Fitting an antibody to Bradyrhizobium protein ID483

How do you hold a surface where positive charges sit right beside nonpolar side chains? Arginines are costly to take out of water, while prolines and isoleucines offer little to polar partners. That is our problem on the putative protein ID483 (AF322013) of Bradyrhizobium japonicum.

Here is the target: MPKKAVKLPNGAVWASQKDAEAHFREIRDKFPPRNKIGPGPEFEDLLALLTLYDINWPAEESKIGSGVSYFETRINRTNGGRTIGFWVVRSDGTSLDFSFIKAIAWASRQS

And here is our starting antibody Fv: VH: QVQLQQSGTELKKPGASVKISCKATGYTFTSHWMEWIKQRPGHGLEWIGEIDPGKGETNYNENFKGKATFTANTSSNTVYMQLSSLTSEDSAVYYCARDFDDEFIDYWGQGTLVTVSA VL: DIVMTQSQKFMSTSVGDRVSVTCKASQNIKNAVAWYQEKPGQSPKTLIYSAILRASGVPDRFTGSASGTDFTLTITNVQSEDLAEYFCQQYSSYPLTFGGGTKLEIK

A model of the two together, with the target as the first chain:
């Protein structure tokens, strides 16, 4: 198993992708669907992760867009199931989902 | 104003089939999944399954696979549930209900009573 | 399948009282719980979603709470029009499942 550290712009560090995934999974599990993840340590970690991930997208496809107002979890349909994922709510009221697994994989490659 | 108008009471014999309609008004029909729920007299509520009326995608409770079939007609903003091979255990009130944002039900139809007797 | 258990099938109360309807999930469902009210002769109405959030138009005397896998619908200042059957429902995973219901009688 590769031991690539994950480091975010806010200074958060994990020894592996697995450890980072466990952290963000714990955040996901803490907040009921549709409950605001506003200012605080969970928000700061999500913002740092998404900020780093967002460099993959041209400006018109930015997940951050007009700026982050808050995060929340929502239930999404998947093939044969239902899963809980993160959504970003932007300053203009629009919202998008994002994959914390893919974002963490991207972050590990930026070290 | 969201409304889900279901078809009327059905009296059927064992072995027959029945098709229940649910006409949606007051919102964009293809923007919400539709749920189907069974309520037997003196019993609780049982989820039958759901349909995405825009794409035709369906999810069925395993207990209703082969019993229930969902279809949708986007021209008439109507979803349908067909129940096949009816038995007395299919006697119930059946609801269509609108899903909100892939999560919970926000509006219920008025219900359709199906009675199966010899 | 996730079993939603409402252990009290009947409850009796009086106008002005406080009453709590309970519901237990057989596993962690991350508060993906709705509460429905079914009055006699009417179709169900959604009261609560996400275990704690009130649906639009629902009076503030209805509140939802959660502790682990235990979920509670609390009605304060009970009114005569609260005569109904109350159901919990999980929407965390397929199949969607309902509690067996609790009939609330008003003296």
């Amino acid at each position: 198993m590769p031991k690539k550290a994950v480091k975010l712009p806010n200074g958060a560090v994990w020894a592996s992708q697995k450890d980072a995934e466990a952290h963000f999974r714990e955040i996901r599990d803490k907040f009921p669907p549709r409950n605001k993840i506003g200012p605080g340590p969970e928000f700061e970690d999500l913002l740092a992760l998404l900020t780093l991930y967002d460099i993959n997208w041209p400006a018109e496809e930015s997940k951050i867009g007009s700026g982050v107002s808050y995060f929340e979890t929502r239930i999404n349909r998947t093939n044969g199931g239902r899963t809980i994922g993160f959504w970003v709510v932007r300053s203009d009221g629009t919202s998008l989902d994002f994959s914390f697994i893919k974002a963490i994989a991207w972050a590990s490659r930026q070290s | 104003q969201v409304q889900l108008q279901q078809s009327g009471t059905e009296l059927k014999k064992p072995g027959a089939s029945v098709k229940i309609s649910c006409k949606a008004t007051g919102y964009t029909f293809t923007s919400h999944w539709m749920e189907w729920i069974k309520q037997r007299p003196g019993h609780g509520l049982e989820w039958i399954g759901e349909i995405d009326p825009g794409k035709g995608e369906t999810n069925y409770n395993e207990n209703f696979k082969g019993k229930a079939t969902f279809t949708a007609n986007t021209s008439s903003n109507t979803v349908y549930m067909q129940l096949s091979s009816l038995t007395s255990e299919d006697s119930a009130v059946y609801y269509c209900a609108r899903d909100f944002d892939d999560e919970f039900i926000d509006y219920w139809g008025q219900g359709t009573l199906v009675t199966v007797s010899a | 399948d996730i079993v939603m258990t409402q252990s009290q099938k009947f409850m009796s109360t009086s106008v002005g009282d406080r009453v709590s309807v309970t519901c237990k999930a057989s596993q962690n469902i991350k508060n993906a719980v709705a509460w429905y009210q079914e009055k006699p002769g009417q179709s169900p109405k959604t009261l609560i979603y996400s275990a704690i959030l009130r649906a639009s138009g629902v009076p503030d005397r209805f509140t939802g709470s959660a502790s682990g896998t235990d979920f509670t619908l609390t009605i304060t200042n009970v009114q005569s029009e609260d005569l109904a059957e109350y159901f919990c429902q999980q929407y965390s995973s397929y199949p969607l499942t309902f509690g067996g219901g609790t009939k609330l009688e008003i003296k």

HC and LC mark the antibody's heavy and light chains, each numbered sequentially. Every structure and binding outcome here is computed, with nothing measured. We compare each mutant with the reference, the best design so far.

At the start, HC Glu35, Glu50, Asp99 and Asp102 form salt bridges with target Arg77, and HC Asp101 and Glu103 pair with target Arg34. The light chain reaches from target Asp29 and Pro32 to Ile75, Arg82 and Ile84.

Mutant 1. We begin in CDR-L2 with LC serine 50 to tyrosine. The serine hydrogen-bonds to the backbone of target Pro33. According to the structural model, the substitution decreases binding, so we keep serine. The mutant cannot be placed reliably, but a bulky ring may not fit where a small hydroxyl meets the backbone.

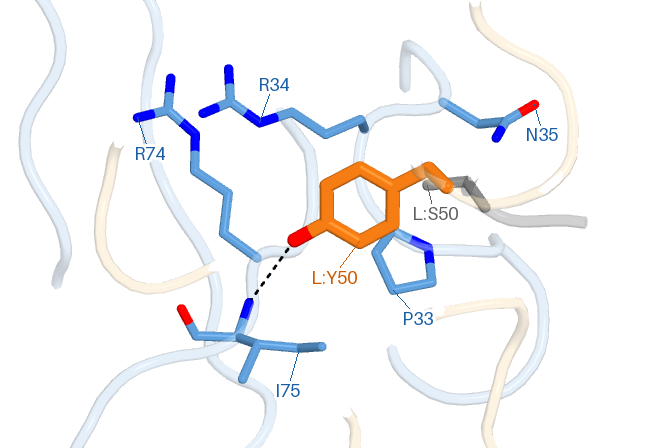
LC serine 50 to tyrosine, with the old side chain gray, the new one orange, and target Pro33, Arg34, Asn35, Arg74 and Ile75 blue. Throughout, dashed lines are the polar contacts of just the one model drawn; only those that persist from model to model count as bonds in the text.

Mutant 2. Next we pair HC tryptophan 33 to glutamine, in CDR-H1, with LC tyrosine 94 to aspartate, in CDR-L3. The tryptophan rests against target Arg77. The tyrosine hydrogen-bonds to target Arg77 and Arg82 and covers Gly80, Gly81 and Arg82. With these substitutions, the binder is predicted to bind far less tightly, and we keep neither. The new geometry is uncertain. Lost aromatic packing is a plausible cause, though we cannot divide the blame.

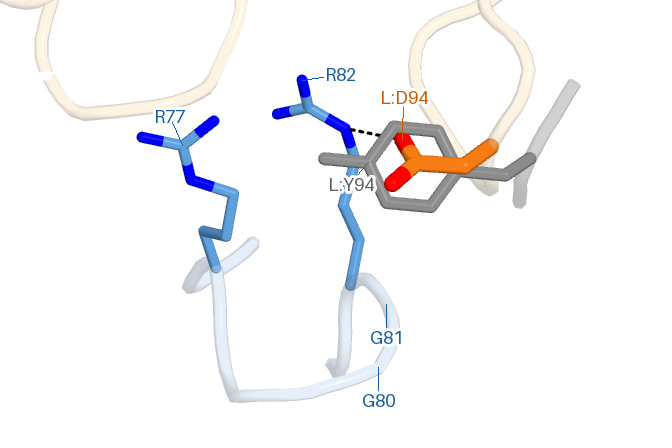
LC tyrosine 94 to aspartate, beside target Arg77, Gly80, Gly81 and Arg82.

Mutant 3. Now take HC aspartate 102 to arginine, in CDR-H3, with LC tyrosine 94 to asparagine. The aspartate pairs with target Arg77 and makes a backbone hydrogen bond to Arg82, the same arginines the tyrosine touches. The substitutions make predicted binding far weaker, and the reference stands. No dependable arrangement emerges. Charge repulsion, loss of the ring, or both could be responsible.

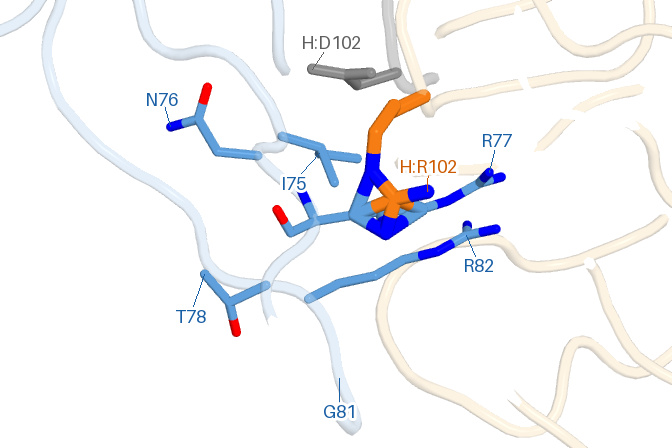
HC aspartate 102 to arginine, near target Ile75, Asn76, Arg77 and Arg82.

Mutant 4. Here LC tyrosine 94 to histidine comes alone, replacing the ring that lies over target Gly80, Gly81 and Arg82. Against the target, this mutant is predicted to perform far worse than the reference, so tyrosine stays. Its contacts are uncertain, but the position is now isolated. Perhaps a smaller ring cannot both cover the glycines and reach the arginines.

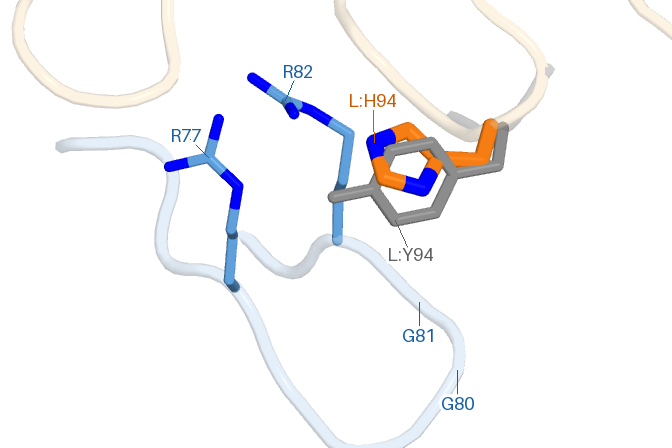
LC tyrosine 94 to histidine, overlaid on the earlier design's pose, with target Arg77, Gly80, Gly81 and Arg82.

Mutant 5. We combine HC aspartate 99 to glutamate, in CDR-H3, with LC tyrosine 94 to glutamate. Both original residues engage target Arg77, by salt bridge and hydrogen bond respectively. In the model, the pair likely disfavors complex formation by a wide margin, and we drop it. We have no trustworthy contacts to read. Losing the tyrosine could suffice, leaving the effect of the longer HC acid unknown.

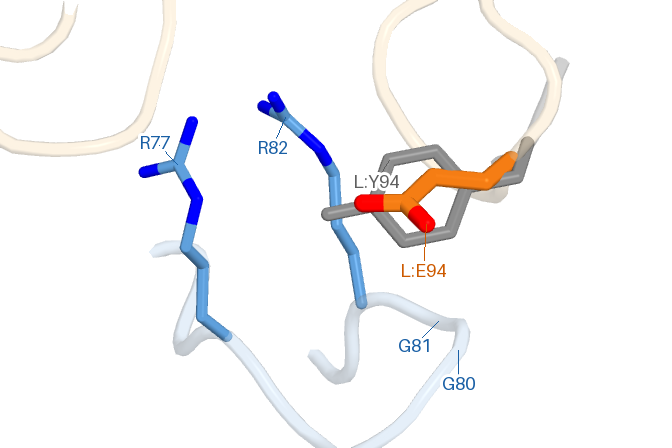
LC tyrosine 94 to glutamate, with target Arg77, Gly80, Gly81 and Arg82.

Mutant 6. Moving to CDR-L1, we try LC alanine 32 to valine. The alanine only grazes target Ile75. The resulting complex is predicted to hold together more tightly, and this mutant becomes the reference. Valine presses against target Pro33 and Ile75, so its extra methyl groups probably fill a nonpolar gap. Elsewhere, target Arg82 gains a salt bridge to HC Glu50 and loses its hydrogen bond to LC Tyr94.

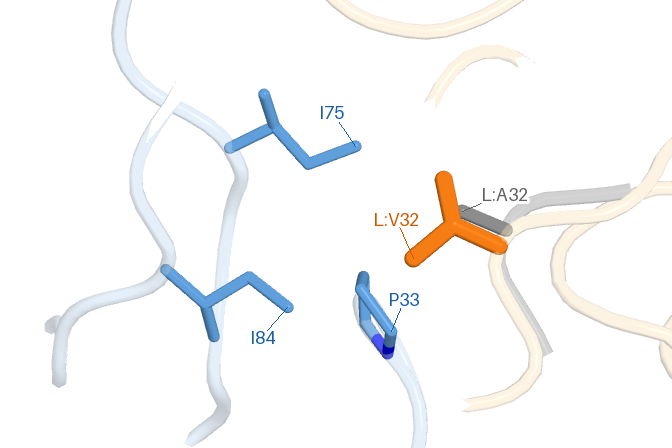
LC alanine 32 to valine, among target Pro33, Ile75 and Ile84.

Mutant 7. Next door comes LC asparagine 31 to tyrosine, where the asparagine touches target Pro32. According to the structural model, this greatly increases binding, and we carry it forward. Tyrosine meets the same proline, now joined by LC Ile52, while LC Val32 lets go of target Pro33. Aromatic faces stack well against proline rings, which may explain the gain.

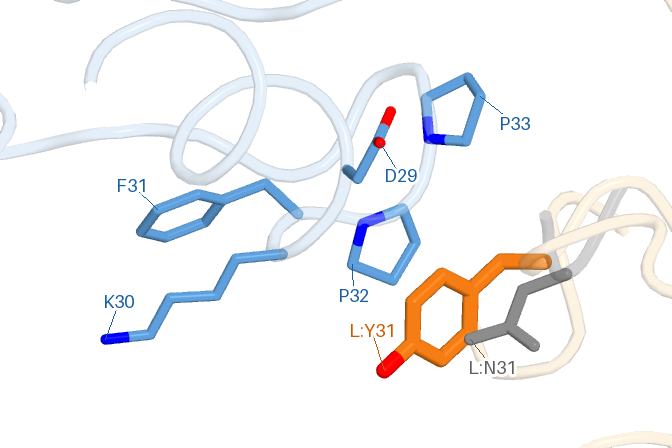
LC asparagine 31 to tyrosine, alongside the target stretch from Asp29 to Pro33.

Mutant 8. Consider HC tryptophan 33 to aspartate, at the ring lying against target Arg77. With this substitution, the modelled binder appears to bind less tightly, so tryptophan remains. The aspartate does form a salt bridge with target Arg77, but HC Glu35 and Asp99 lose theirs. Another acid seems merely to compete for the charge while giving up the ring's packing.

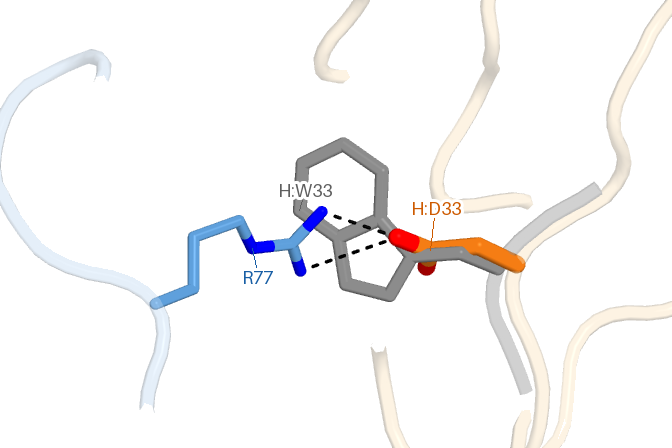
HC tryptophan 33 to aspartate, next to target Arg77.

Mutant 9. We change LC tyrosine 31 to leucine, at the contact with target Pro32. This makes computed binding weaker, and we retain tyrosine. Leucine still touches the proline, so the contacts alone do not explain the difference. A broad, flat ring may simply suit proline better than a branched chain does.

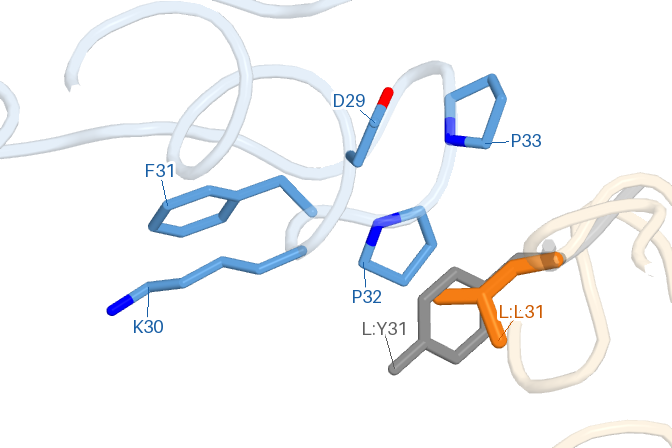
LC tyrosine 31 to leucine, with target Asp29 through Pro33.

Mutant 10. In CDR-L2 we try LC leucine 53 to alanine. The leucine leans on target Arg34 and Asn35. Against the target, this mutant is expected to perform worse than the reference, and we set it aside. Alanine makes no lasting contact, and framework residue LC Tyr49 also loses touch with target Arg34. Leucine's reach probably supports this edge of the interface.

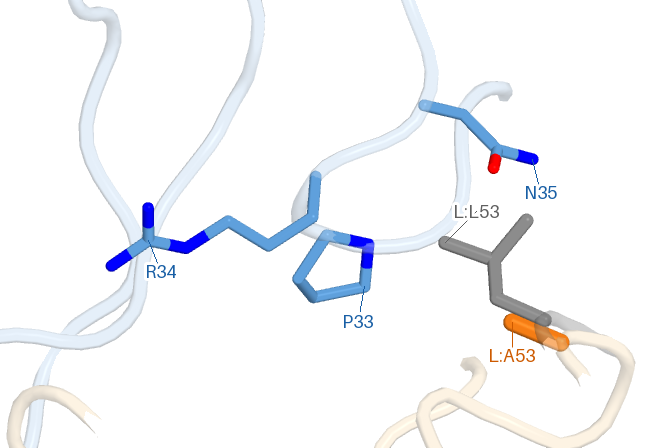
LC leucine 53 to alanine, near target Pro33, Arg34 and Asn35.

Mutant 11. In CDR-L3 comes LC tyrosine 91 to arginine. The tyrosine lies against target Ile75 and makes a backbone hydrogen bond to Arg82. The prediction is that this likely disfavors complex formation, so the reference is unchanged. The backbone bond survives, but the packing goes and a positive charge sits near target Arg82. HC Glu35 and Glu50 also lose salt bridges, to target Arg77 and Arg82 respectively. Repulsion and lost packing may both contribute.

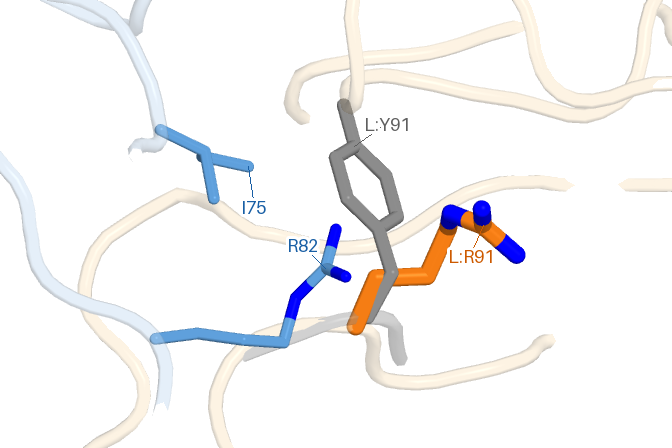
LC tyrosine 91 to arginine, beside target Ile75 and Arg82.

Mutant 12. We pair LC lysine 30 to leucine, in CDR-L1, with LC serine 92 to leucine, in CDR-L3. The lysine forms a salt bridge with target Asp29 but lies near Arg28, and the serine scarcely reaches target Arg82. This complex is predicted to be tighter than that of the reference, and we adopt both substitutions. LC Leu30 rests on target Asp29, LC Leu92 meets target Ile84, and LC Tyr94 regains its hydrogen bond to target Arg82. Reduced repulsion or added nonpolar contact could explain it, but neither substitution is tested alone.

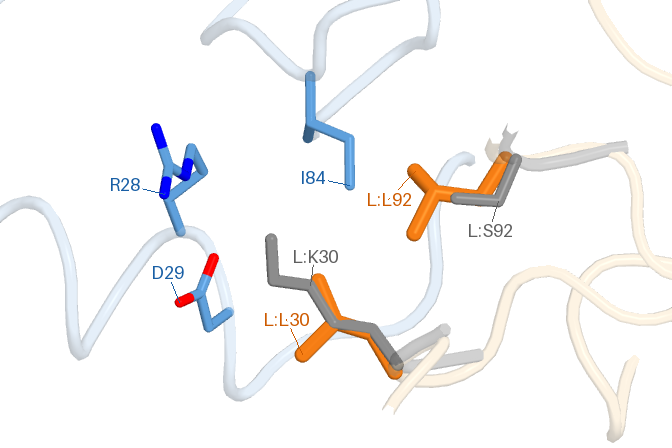
LC lysine 30 to leucine and LC serine 92 to leucine, with target Arg28, Asp29 and Ile84.

Mutant 13. Now HC aspartate 102 to serine accompanies LC tyrosine 31 to alanine. The aspartate pairs with target Arg77, and the tyrosine covers target Pro32. According to the structural model, the combination decreases binding, and we discard it. Serine offers a hydrogen bond in place of the salt bridge. Alanine still touches the proline, but LC Ser50 and Ile52 no longer do. Either weaker charge pairing or thinner packing could account for the result.

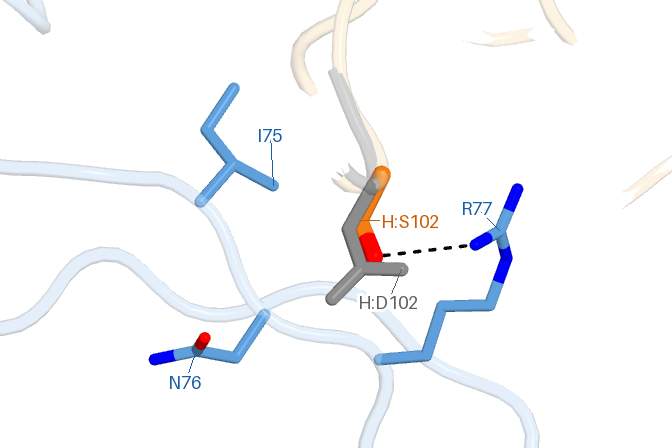
HC aspartate 102 to serine, near target Ile75, Asn76 and Arg77.

Mutant 14. We combine LC isoleucine 52 to valine, in CDR-L2, with LC tyrosine 91 to asparagine. The original side chains contact target Pro32 and Ile75 respectively. With both substitutions, the binder is predicted to bind far less tightly, and neither goes forward. Valine keeps its proline contact, whereas asparagine leaves target Ile75 and retains only the backbone bond to Arg82. That points toward the missing ring, without clearing the valine.

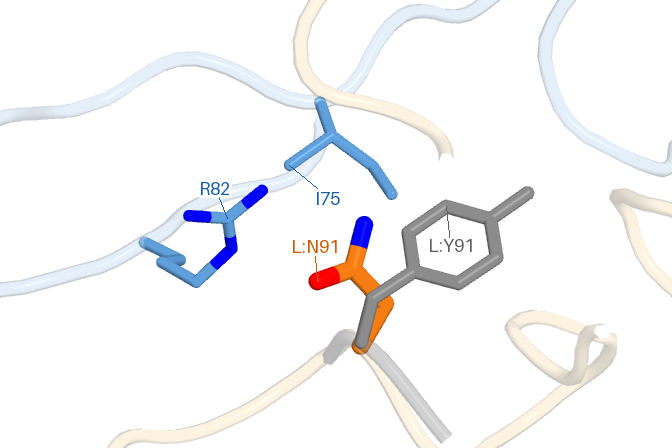
LC tyrosine 91 to asparagine, with target Ile75 and Arg82.

Mutant 15. Take HC glutamate 103 to leucine, in CDR-H3, with LC leucine 30 to isoleucine. The glutamate pairs with target Arg34 and hydrogen-bonds to the Ile75 backbone, while LC Leu30 touches target Asp29. Together the substitutions make predicted binding weaker, so the reference holds. HC Leu103 settles against target Ile75, Asn76, Arg77 and Arg82, and LC Ile30 adds contact with target Ile84. However, HC Asp101 loses its bridge to target Arg34, and HC Asp102 switches from target Arg77 to Arg34. The extra packing may not repay the disturbed charge network, though we cannot separate the substitutions.

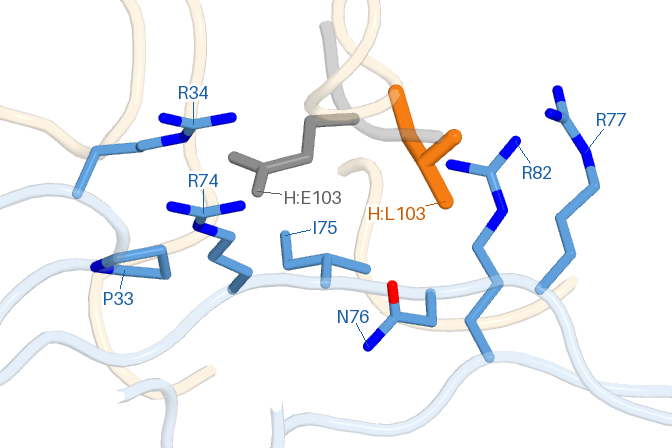
HC glutamate 103 to leucine, among target Arg34, Ile75, Asn76, Arg77 and Arg82.

Our best design is therefore mutant 12, predicted to bind far better than the start. It carries LC Leu30, Tyr31, Val32 and Leu92, with the heavy chain unchanged.

Here is its sequence: VH: QVQLQQSGTELKKPGASVKISCKATGYTFTSHWMEWIKQRPGHGLEWIGEIDPGKGETNYNENFKGKATFTANTSSNTVYMQLSSLTSEDSAVYYCARDFDDEFIDYWGQGTLVTVSA VL: DIVMTQSQKFMSTSVGDRVSVTCKASQNILYVVAWYQEKPGQSPKTLIYSAILRASGVPDRFTGSASGTDFTLTITNVQSEDLAEYFCQQYLSYPLTFGGGTKLEIK

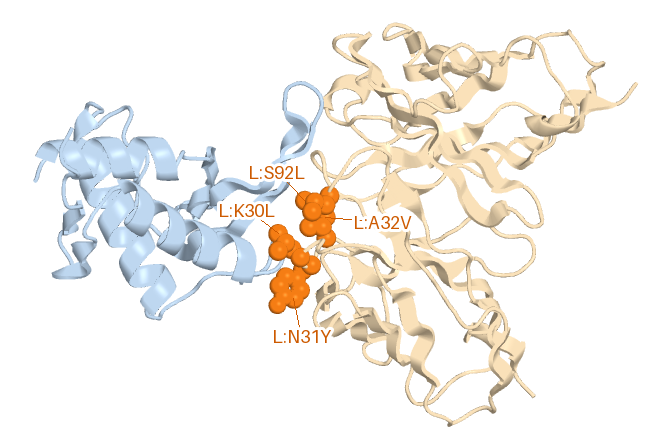
The whole final complex, with the target pale blue, the binder pale orange, and side chains that differ from the start as orange spheres.

So what does this target want? The predictions favor keeping the acidic heavy-chain surface: HC Glu35, Glu50, Asp99 and Asp102 around target Arg77, with HC Trp33 packed alongside, and HC Asp101 and Glu103 at target Arg34. Those acids are never varied alone, so their individual worth is uncertain.

On the light chain, the predictions favor tyrosines: LC Tyr94 over the target's glycine loop, LC Tyr91 on target Ile75 and LC Tyr31 on target Pro32. Around them, they favor nonpolar LC Val32 and Leu53, the LC Leu30 and Leu92 pair, and a small residue, serine, at LC position 50. They argue against giving up those rings, crowding another acid around target Arg77, or bringing positive charge near the target's arginines.